Substitutions in a nanobody against an MSS4-like protein

The target was the putative guanine nucleotide exchange factor MSS4-like from Penaeus.

Target sequence: MADTNCLVREGQNSCVVKCIHCESRVLSPQSATFLSQSHALPTPTQPKDQPSPNTEDLGEWWVVDDMFTFDNIGFSHTVGSTKYLVCADCERGPVGWHDNTTKKSYVALARVKHT

Starting nanobody (VHH), numbered sequentially along the chain: QVKLEESGGGSVQAGGSLRLSCAASGHTSSRYEMGWFRQVPGKEREGVARIRSSDGSTWYADSVRDRFTISQDNAKNTVYLQMNSLKLEDTAIYYCTLKPIYDGDIIILKRVWGQGTQVTVSS

This is the structural model for those sequences.
Amino acid sequence: MADTNCLVREGQNSCVVKCIHCESRVLSPQSATFLSQSHALPTPTQPKDQPSPNTEDLGEWWVVDDMFTFDNIGFSHTVGSTKYLVCADCERGPVGWHDNTTKKSYVALARVKHT
Amino acid sequence: QVKLEESGGGSVQAGGSLRLSCAASGHTSSRYEMGWFRQVPGKEREGVARIRSSDGSTWYADSVRDRFTISQDNAKNTVYLQMNSLKLEDTAIYYCTLKPIYDGDIIILKRVWGQGTQVTVSS
């Protein structure tokens, strides 16, 4: 597993953030703020016999205050007060979530590649 | 379809100046950002300067602050990068970029790149 201390410098991402699958650039270095907080995110694969999506608790996020900060990103249709983040190029995800109330976006470290 | 046409690159001696231009066509968003990235071989592209269409707000990388100035002519969908006091370290391929935002239930934000123009600074 990547060591989070190597990825964070002065509270920000030290590396480029990219899609795991197609290497689409999501965030430039020093563009997002690290947050350690538990939050549920839907899994990339859907549960077979569940009435709602299966979720996974993830604990580490890149926080983005302004959508213009992203190099490439997609925002899903709204579900409640939330949109989900996907790769703009390959549409895979969710890689994170967006809060329509605060206008902040949260990219899961575990769902992206750092280079 | 969005197109970016860059011009103004070339060779110059250290201490000199160059002005880059980039004209955008084919986009329809009222909310967009234009700017410049640069790339030295073997490294990732790095942001140089950007300007937001709606309010003209700017951002500069620390390495170019006070030497480079970005400006826009919104009537022509064109941005300019005035590069003064050029240094050997400014040698790179400079890419114009455009990042439109299309509002809707689903939102897509993709950065569009120009073909790049070489800037070479020599002693």
């Amino acid at each position: 597993m990547a060591d989070t201390n190597c990825l964070v410098r002065e509270g920000q991402n030290s590396c480029v953030v990219k899609c795991i699958h197609c290497e689409s650039r999501v965030l430039s270095p020093q563009s997002a703020t690290f947050l350690s907080q538990s939050h549920a995110l839907p899994t990339p694969t859907q549960p077979k016999d569940q009435p709602s999506p299966n979720t996974e608790d993830l604990g580490e996020w890149w926080v983005v205050d302004d959508m213009f900060t992203f190099d490439n990103i997609g925002f899903s249709h709204t579900v409640g007060s939330t949109k989900y983040l996907v790769c703009a190029d390959c549409e895979r995800g969710p890689v994170g979530w967006h809060d329509n109330t605060t206008k902040k976006s949260y990219v899961a470290l575990a769902r992206v590649k750092h280079t | 379809q969005v197109k970016l046409e860059e011009s103004g690159g070339g060779s110059v001696q250290a201490g000199g100046s160059l002005r880059l231009s980039c004209a955008a066509s084919g986009h329809t968003s009222s909310r967009y950002e234009m700017g410049w990235f640069r790339q030295v071989p073997g490294k990732e592209r790095e942001g140089v300067a950007r300007i937001r269409s709606s309010d003209g707000s700017t951002w500069y990388a620390d390495s170019v602050r006070d030497r480079f100035t970005i400006s826009q002519d919104n009537a022509k969908n064109t941005v300019y990068l005035q590069m003064n006091s050029l240094k050997l370290e400014d040698t790179a391929i400079y890419y114009c970029t455009l990042k439109p935002i299309y509002d809707g239930d689903i939102i897509i934000l993709k950065r569009v790149w120009g073909q790049g123009t070489q800037v070479t600074v020599s002693s």

All structures and outcomes described here were predicted by a model, and none was measured in an experiment.

Trial 1. R31K exchanged Arg31 in the binder's CDR1, which only grazed target Met67 and Phe68, for lysine. The variant ranked lower, and the starting design remained the parent sequence. Lys31 made no lasting contact with the target. Since the charge was conserved, arginine's reach or its broad guanidinium group may have mattered, although so marginal a contact explained little.

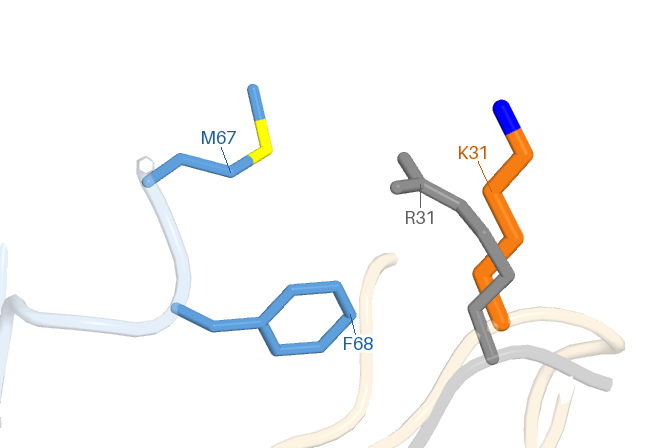
R31K beside target Met67 and Phe68, with the old side chain in gray, the new one in orange and the target's residues in blue. Dashes in these pictures mark polar contacts in a single prediction; a bond that most other predictions lack is treated as absent in the text.

Trial 2. E33L placed leucine at CDR1 Glu33, which lay against target Phe68. It underperformed badly in silico and was dropped. The binder could no longer be placed reliably on the target. Leucine ordinarily suits an aromatic neighbor, so the glutamate probably supplied more than packing, perhaps by balancing positive charges within the binder.

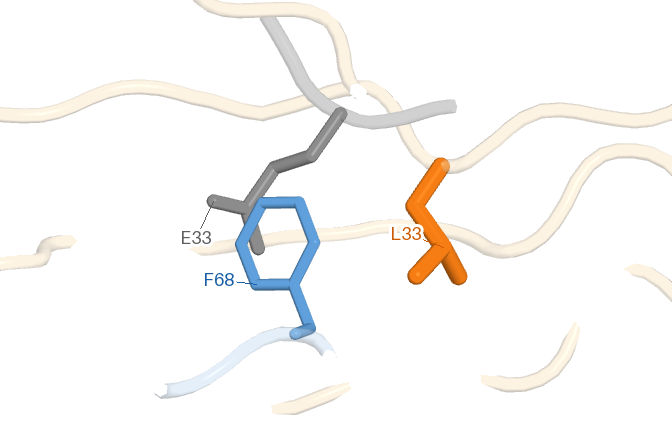
E33L shown with target Phe68.

Trial 3. I107L moved a side-chain branch in CDR3, where Ile107 rested on target Phe75 and shared a backbone hydrogen bond with it. The substitution was expected to reduce affinity and was not kept. Leu107 preserved both interactions, and binder Ile108 gained contact with target Ala88, so the contacts did not explain the decline. Beta-branched isoleucine may have better supported the extended backbone needed to pair with a target strand.

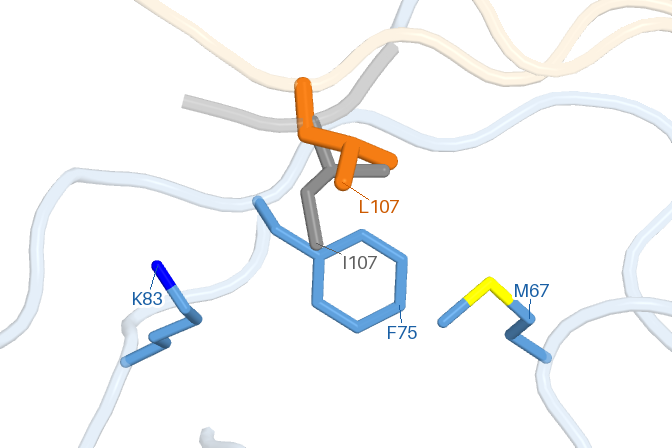
I107L shown with target Met67, Phe75 and Lys83.

Trial 4. L109Y introduced tyrosine at CDR3 Leu109, which touched target Phe70 and formed a backbone hydrogen bond with target Ile73. The variant ranked far worse, leaving the parent sequence unchanged. No dependable complex was predicted. The long, rigid ring and its hydroxyl probably fitted poorly into the hydrophobic space that leucine had occupied.

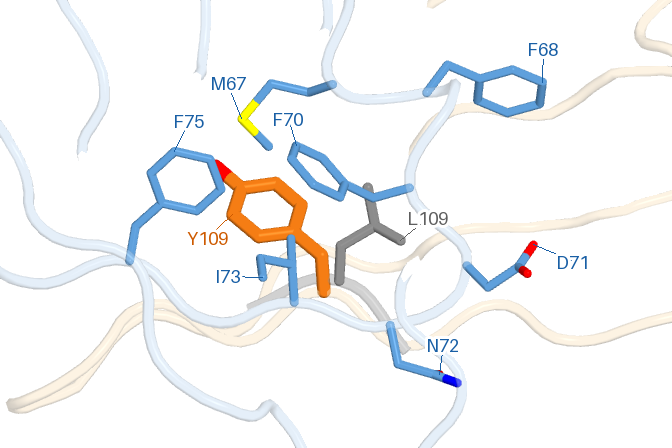
L109Y among target Met67, Phe68, Phe70, Ile73 and Phe75.

Trial 5. I101F put an aromatic ring at CDR3 Ile101, which contacted target Met67 and Phe68. The design was inferior by the score and was set aside. Phe101 touched the same two residues, while binder Lys110 lost its contact with target Ala88. The added bulk found no new partner and may have disturbed the seating of the loop.

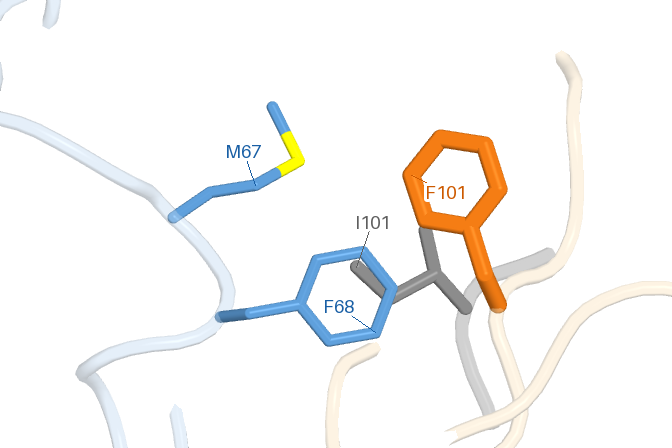
I101F beside target Met67 and Phe68.

Trial 6. Y32R replaced CDR1 Tyr32, which made only glancing contact with target Phe68, with arginine. It ranked far lower than the parent sequence and was discarded. Arg32 had no persistent partner on the target. So small a change in contacts did not account for so large a penalty, and the tyrosine may instead have supported the binder's own loops.

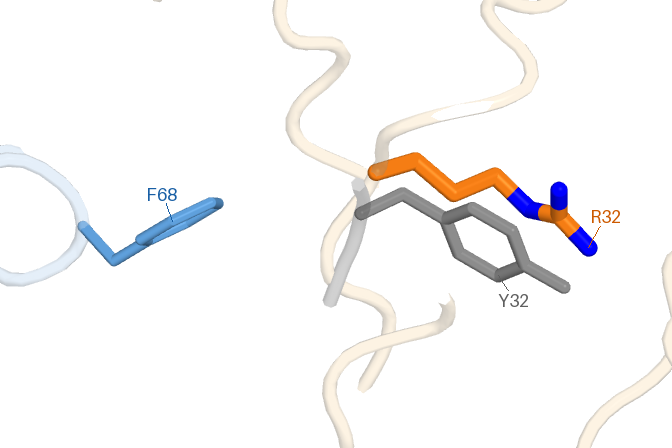
Y32R shown with target Phe68.

Trial 7. L109N substituted asparagine for binder Leu109, whose side chain met target Phe70 and whose backbone paired with target Ile73. This was expected to reduce affinity greatly, and leucine stayed. The binding arrangement became uncertain. Asparagine is branched much like leucine but is polar, and its amide was probably costly to bury against a hydrophobic surface.

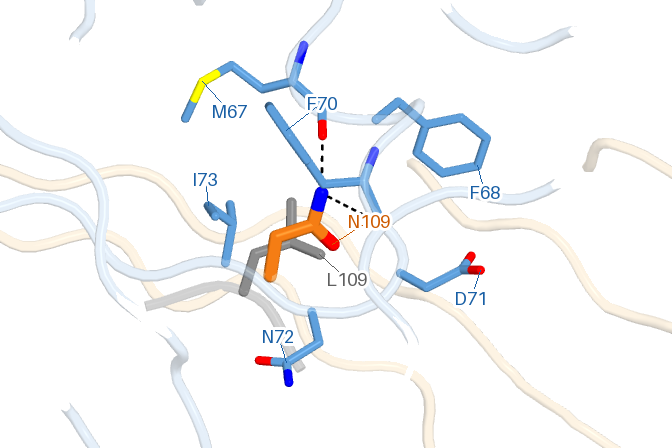
L109N among target Met67, Phe68, Phe70 and Ile73.

Trial 8. K110V put valine at CDR3 Lys110, which lay against target Ala88 and Asp89 and formed a salt bridge with the latter. The variant was far inferior by the score and was not retained. It yielded no trustworthy model of the complex. A short, neutral side chain cannot form that salt bridge, which was a likely source of the penalty.

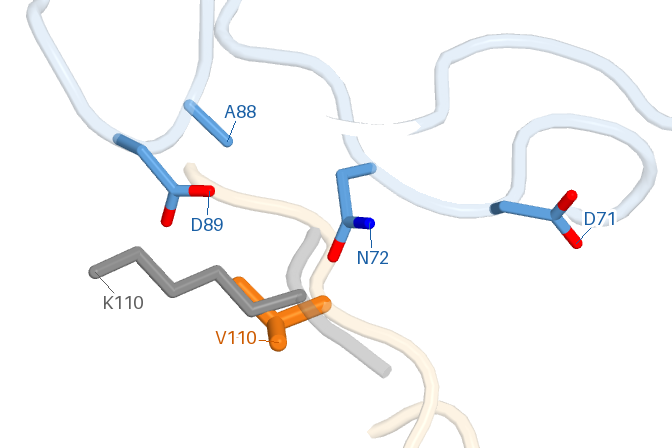
K110V near target Asp71, Asn72, Ala88 and Asp89.

Trial 9. R52S shortened CDR2 Arg52, which formed a salt bridge with target Asp66 and leaned on target Phe68. It underperformed in silico, so the parent sequence stood. Ser52 made no consistent target contact, although binder Leu109 now reached target Phe75. That gain apparently did not repay the loss of both a charge pair and packing against an aromatic ring.

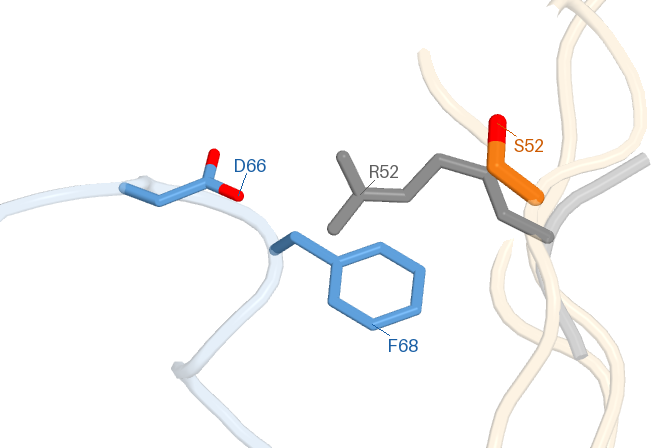
R52S beside target Asp66 and Phe68.

Trial 10. K110Y placed tyrosine at binder Lys110, the neighbor of target Ala88 and the salt-bridge partner of target Asp89. The design ranked far worse and was dropped. Its position on the target could not be assigned with confidence. With both a small aliphatic and a large aromatic residue disfavored, the flexible, positively charged side chain seemed to be what mattered.

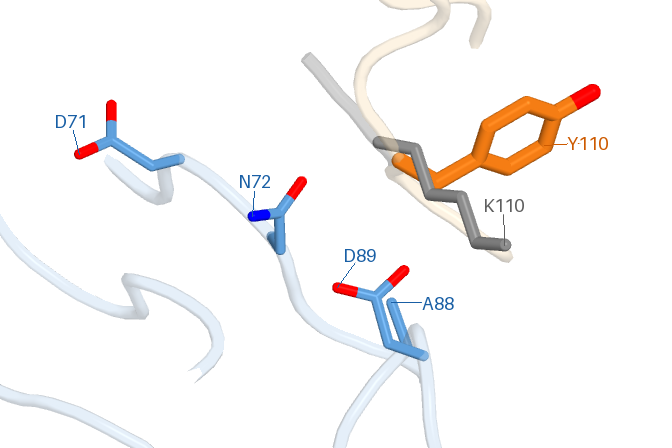
K110Y near target Asp71, Asn72, Ala88 and Asp89.

Trial 11. E33R reversed the charge of binder Glu33, which touched target Phe68. The substitution was expected to reduce affinity sharply and was not adopted. No reliable bound structure emerged. Arginine, like leucine earlier, removed the carboxylate, and it may also have repelled binder Arg52 and Lys99, which gathered around the same target ring.

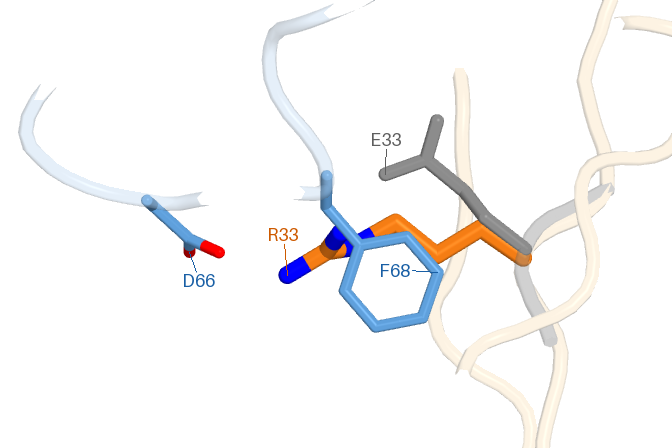
E33R laid onto the parent sequence's pose, with target Asp66 and Phe68.

Trial 12. I101R introduced arginine at binder Ile101, next to target Met67 and Phe68. The variant outperformed the starting design in silico and became the parent sequence. Arg101 kept both contacts. Binder Ile106 gained contact with target Phe75 and Ser76, and binder Leu109 with target Phe68, while binder Asp105 lost its hydrogen bonds to target Thr78 and Lys83 and its salt bridge to the latter. Arginine's flexible stem probably packed more readily than phenylalanine's ring, while leaving the charged tip in water.

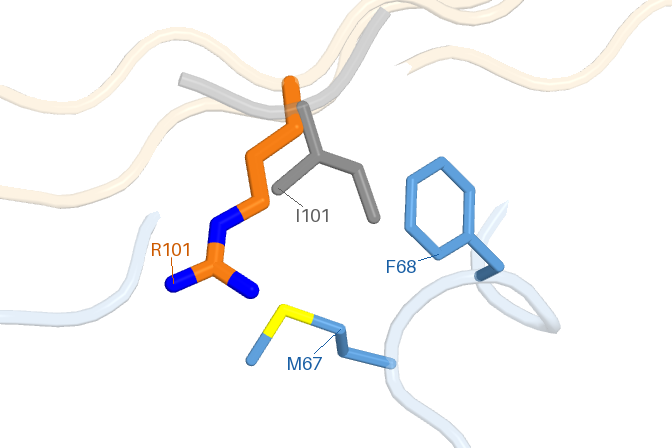
I101R beside target Met67 and Phe68.

Trial 13. L109Q put glutamine at binder Leu109, which now sat among target Met67, Phe68, Ile73 and Phe75, with a backbone hydrogen bond to Ile73. It ranked far lower and was discarded. Gln109 kept the hydrogen bond but none of the packing, and the binder shifted on the target. Binder Arg52 lost its salt bridge to target Asp66, and binder Lys99 and Arg101 lost their packing against target Asp71 and Met67, respectively. Leucine thus appeared to anchor the wider interface.

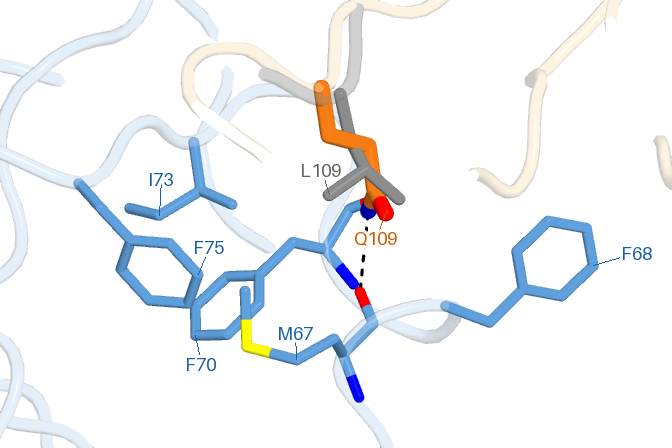
L109Q among target Met67, Phe68, Phe70, Ile73 and Phe75.

Trial 14. I107P placed proline at binder Ile107, which contacted target Met67 and Phe75 and paired with the backbone of Phe75. The design was far inferior by the score, and isoleucine stayed. No convincing complex was obtained. Proline lacks an amide hydrogen and restricts the backbone, so it probably broke the pairing with the target strand.

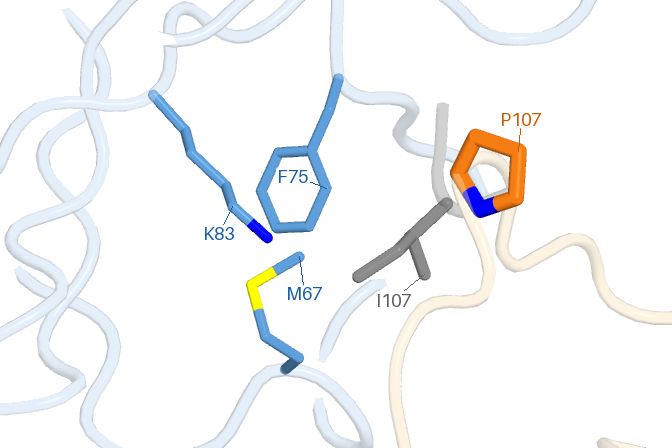
I107P shown with target Met67, Phe75 and Lys83.

Trial 15. L109P substituted proline for binder Leu109, which lay in the cluster of target Met67, Phe68, Ile73 and Phe75 and hydrogen-bonded to the Ile73 backbone. It underperformed severely in silico and was not kept. The binder's placement was left unresolved. Proline probably compromised both roles of this position, backbone pairing and hydrophobic packing.

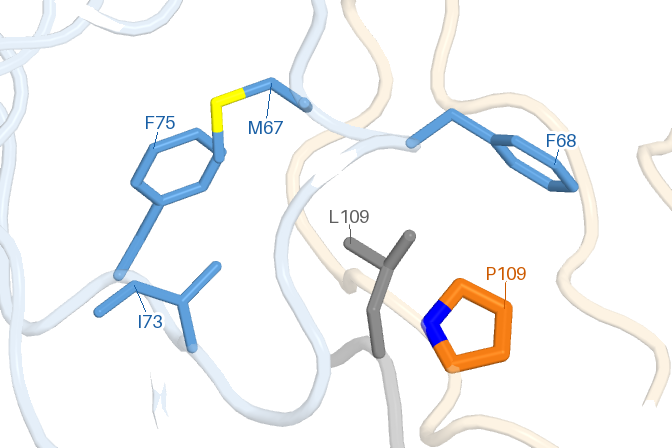
L109P among target Met67, Phe68, Ile73 and Phe75.

Trial 16. I108Y enlarged CDR3 Ile108, which lightly brushed target Ile73, Gly74 and Ala88. The variant ranked far worse and was set aside. It gave no dependable structure to inspect. Lying between two binder residues paired with the target backbone, this position may have had too little room for a ring, despite its light contacts.

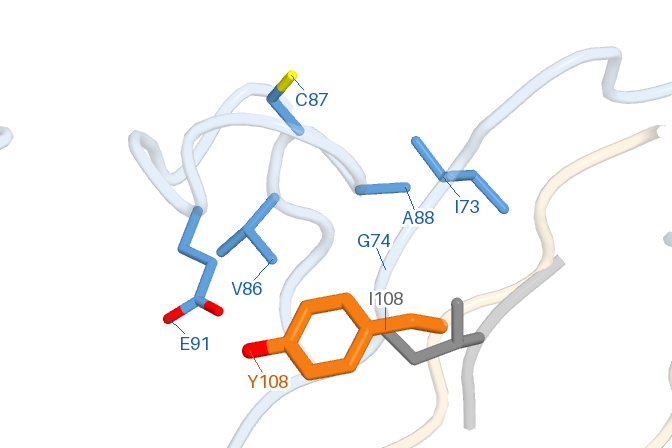
I108Y near target Ile73, Gly74, Val86 and Ala88.

Trial 17. P100A replaced CDR3 Pro100, which had no sustained target contact, with alanine. The substitution was expected to enhance affinity and joined I101R in the parent sequence. Ala100 also lacked a steady partner, but binder Asp105 gained hydrogen bonds with target Thr78 and Lys83. Binder Ile106 lost contact with target Phe75 and Ser76, and binder Leu109 with target Phe75. The benefit was probably indirect, with removal of the proline ring letting the loop settle differently.

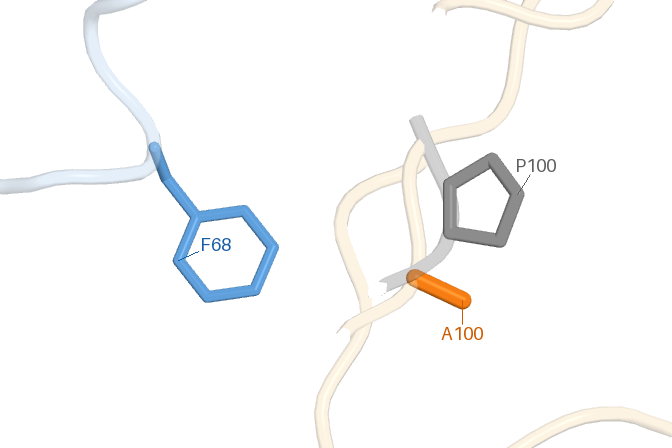
P100A shown with target Phe68.

Trial 18. K99V put valine at CDR3 Lys99, which hydrogen-bonded to the backbone of target Phe68 and Phe70 and lay against target Phe68 and Asp71. The variant was superior by the score and was carried forward. Val99 retained only the packing against Phe68. Binder Ile106 and Ile108 gained contact with target Ser76 and Ala88, respectively. Binder Asp105 traded its packing against target His77 and its bonds to target Thr78 for a hydrogen bond from its backbone to His77. A compact hydrophobic group may have suited the Phe68 ring while avoiding the cost of partly burying a charge.

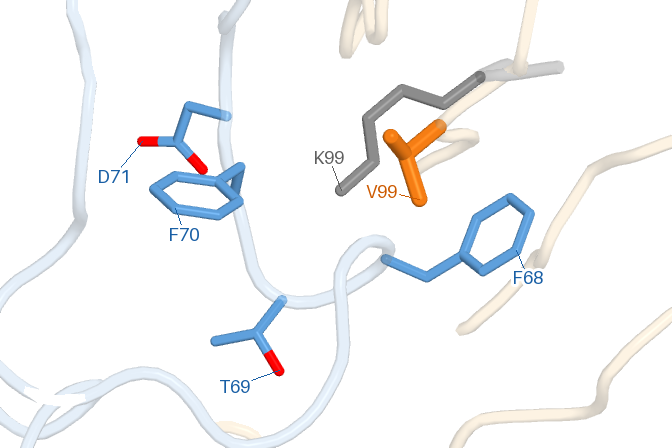
K99V beside target Phe68, Thr69, Phe70 and Asp71.

The best design overall was K99V+P100A+I101R. It ranked far better than the starting nanobody, and its interface was predicted with confidence.

Final sequence: QVKLEESGGGSVQAGGSLRLSCAASGHTSSRYEMGWFRQVPGKEREGVARIRSSDGSTWYADSVRDRFTISQDNAKNTVYLQMNSLKLEDTAIYYCTLVARYDGDIIILKRVWGQGTQVTVSS

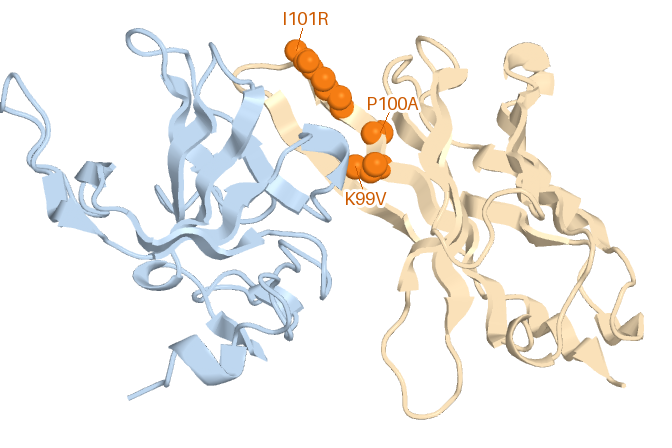
The final complex, with the target in pale blue, the binder in pale orange and the side chains of K99V+P100A+I101R as orange spheres.

Against this target, the predictions favored an extended CDR3 running along target Asp71 to Phe75, with binder Ile107, Leu109 and Arg111 forming backbone hydrogen bonds to target Phe75, Ile73 and Asp71, respectively. Binder position 107 preferred beta-branched isoleucine, 108 preferred isoleucine to tyrosine, and 109 preferred hydrophobic leucine to every alternative tried. Positive side chains complemented the surrounding acids: binder Arg52 met target Asp66, binder Lys110 met target Asp89, and binder Arg111, which was never varied, met target Asp71.

Target Phe68 was the other center of the modelled interface, surrounded by binder Glu33, Arg52, Val99, Arg101 and Leu109. All the gains came from the start of CDR3, where the predictions favored a small hydrophobic residue at 99, alanine over proline at 100 and a long, flexible arginine at 101, although the substitutions at 99 and 100 were assessed only on top of the earlier gains. The predictions argued against proline in the paired strand, polar residues at 109, aromatic residues at 101 or 108 to 110, and removing the charged side chains at 33, 52 or 110. They also favored keeping binder Arg31 and Tyr32, even though these residues made little contact with the target.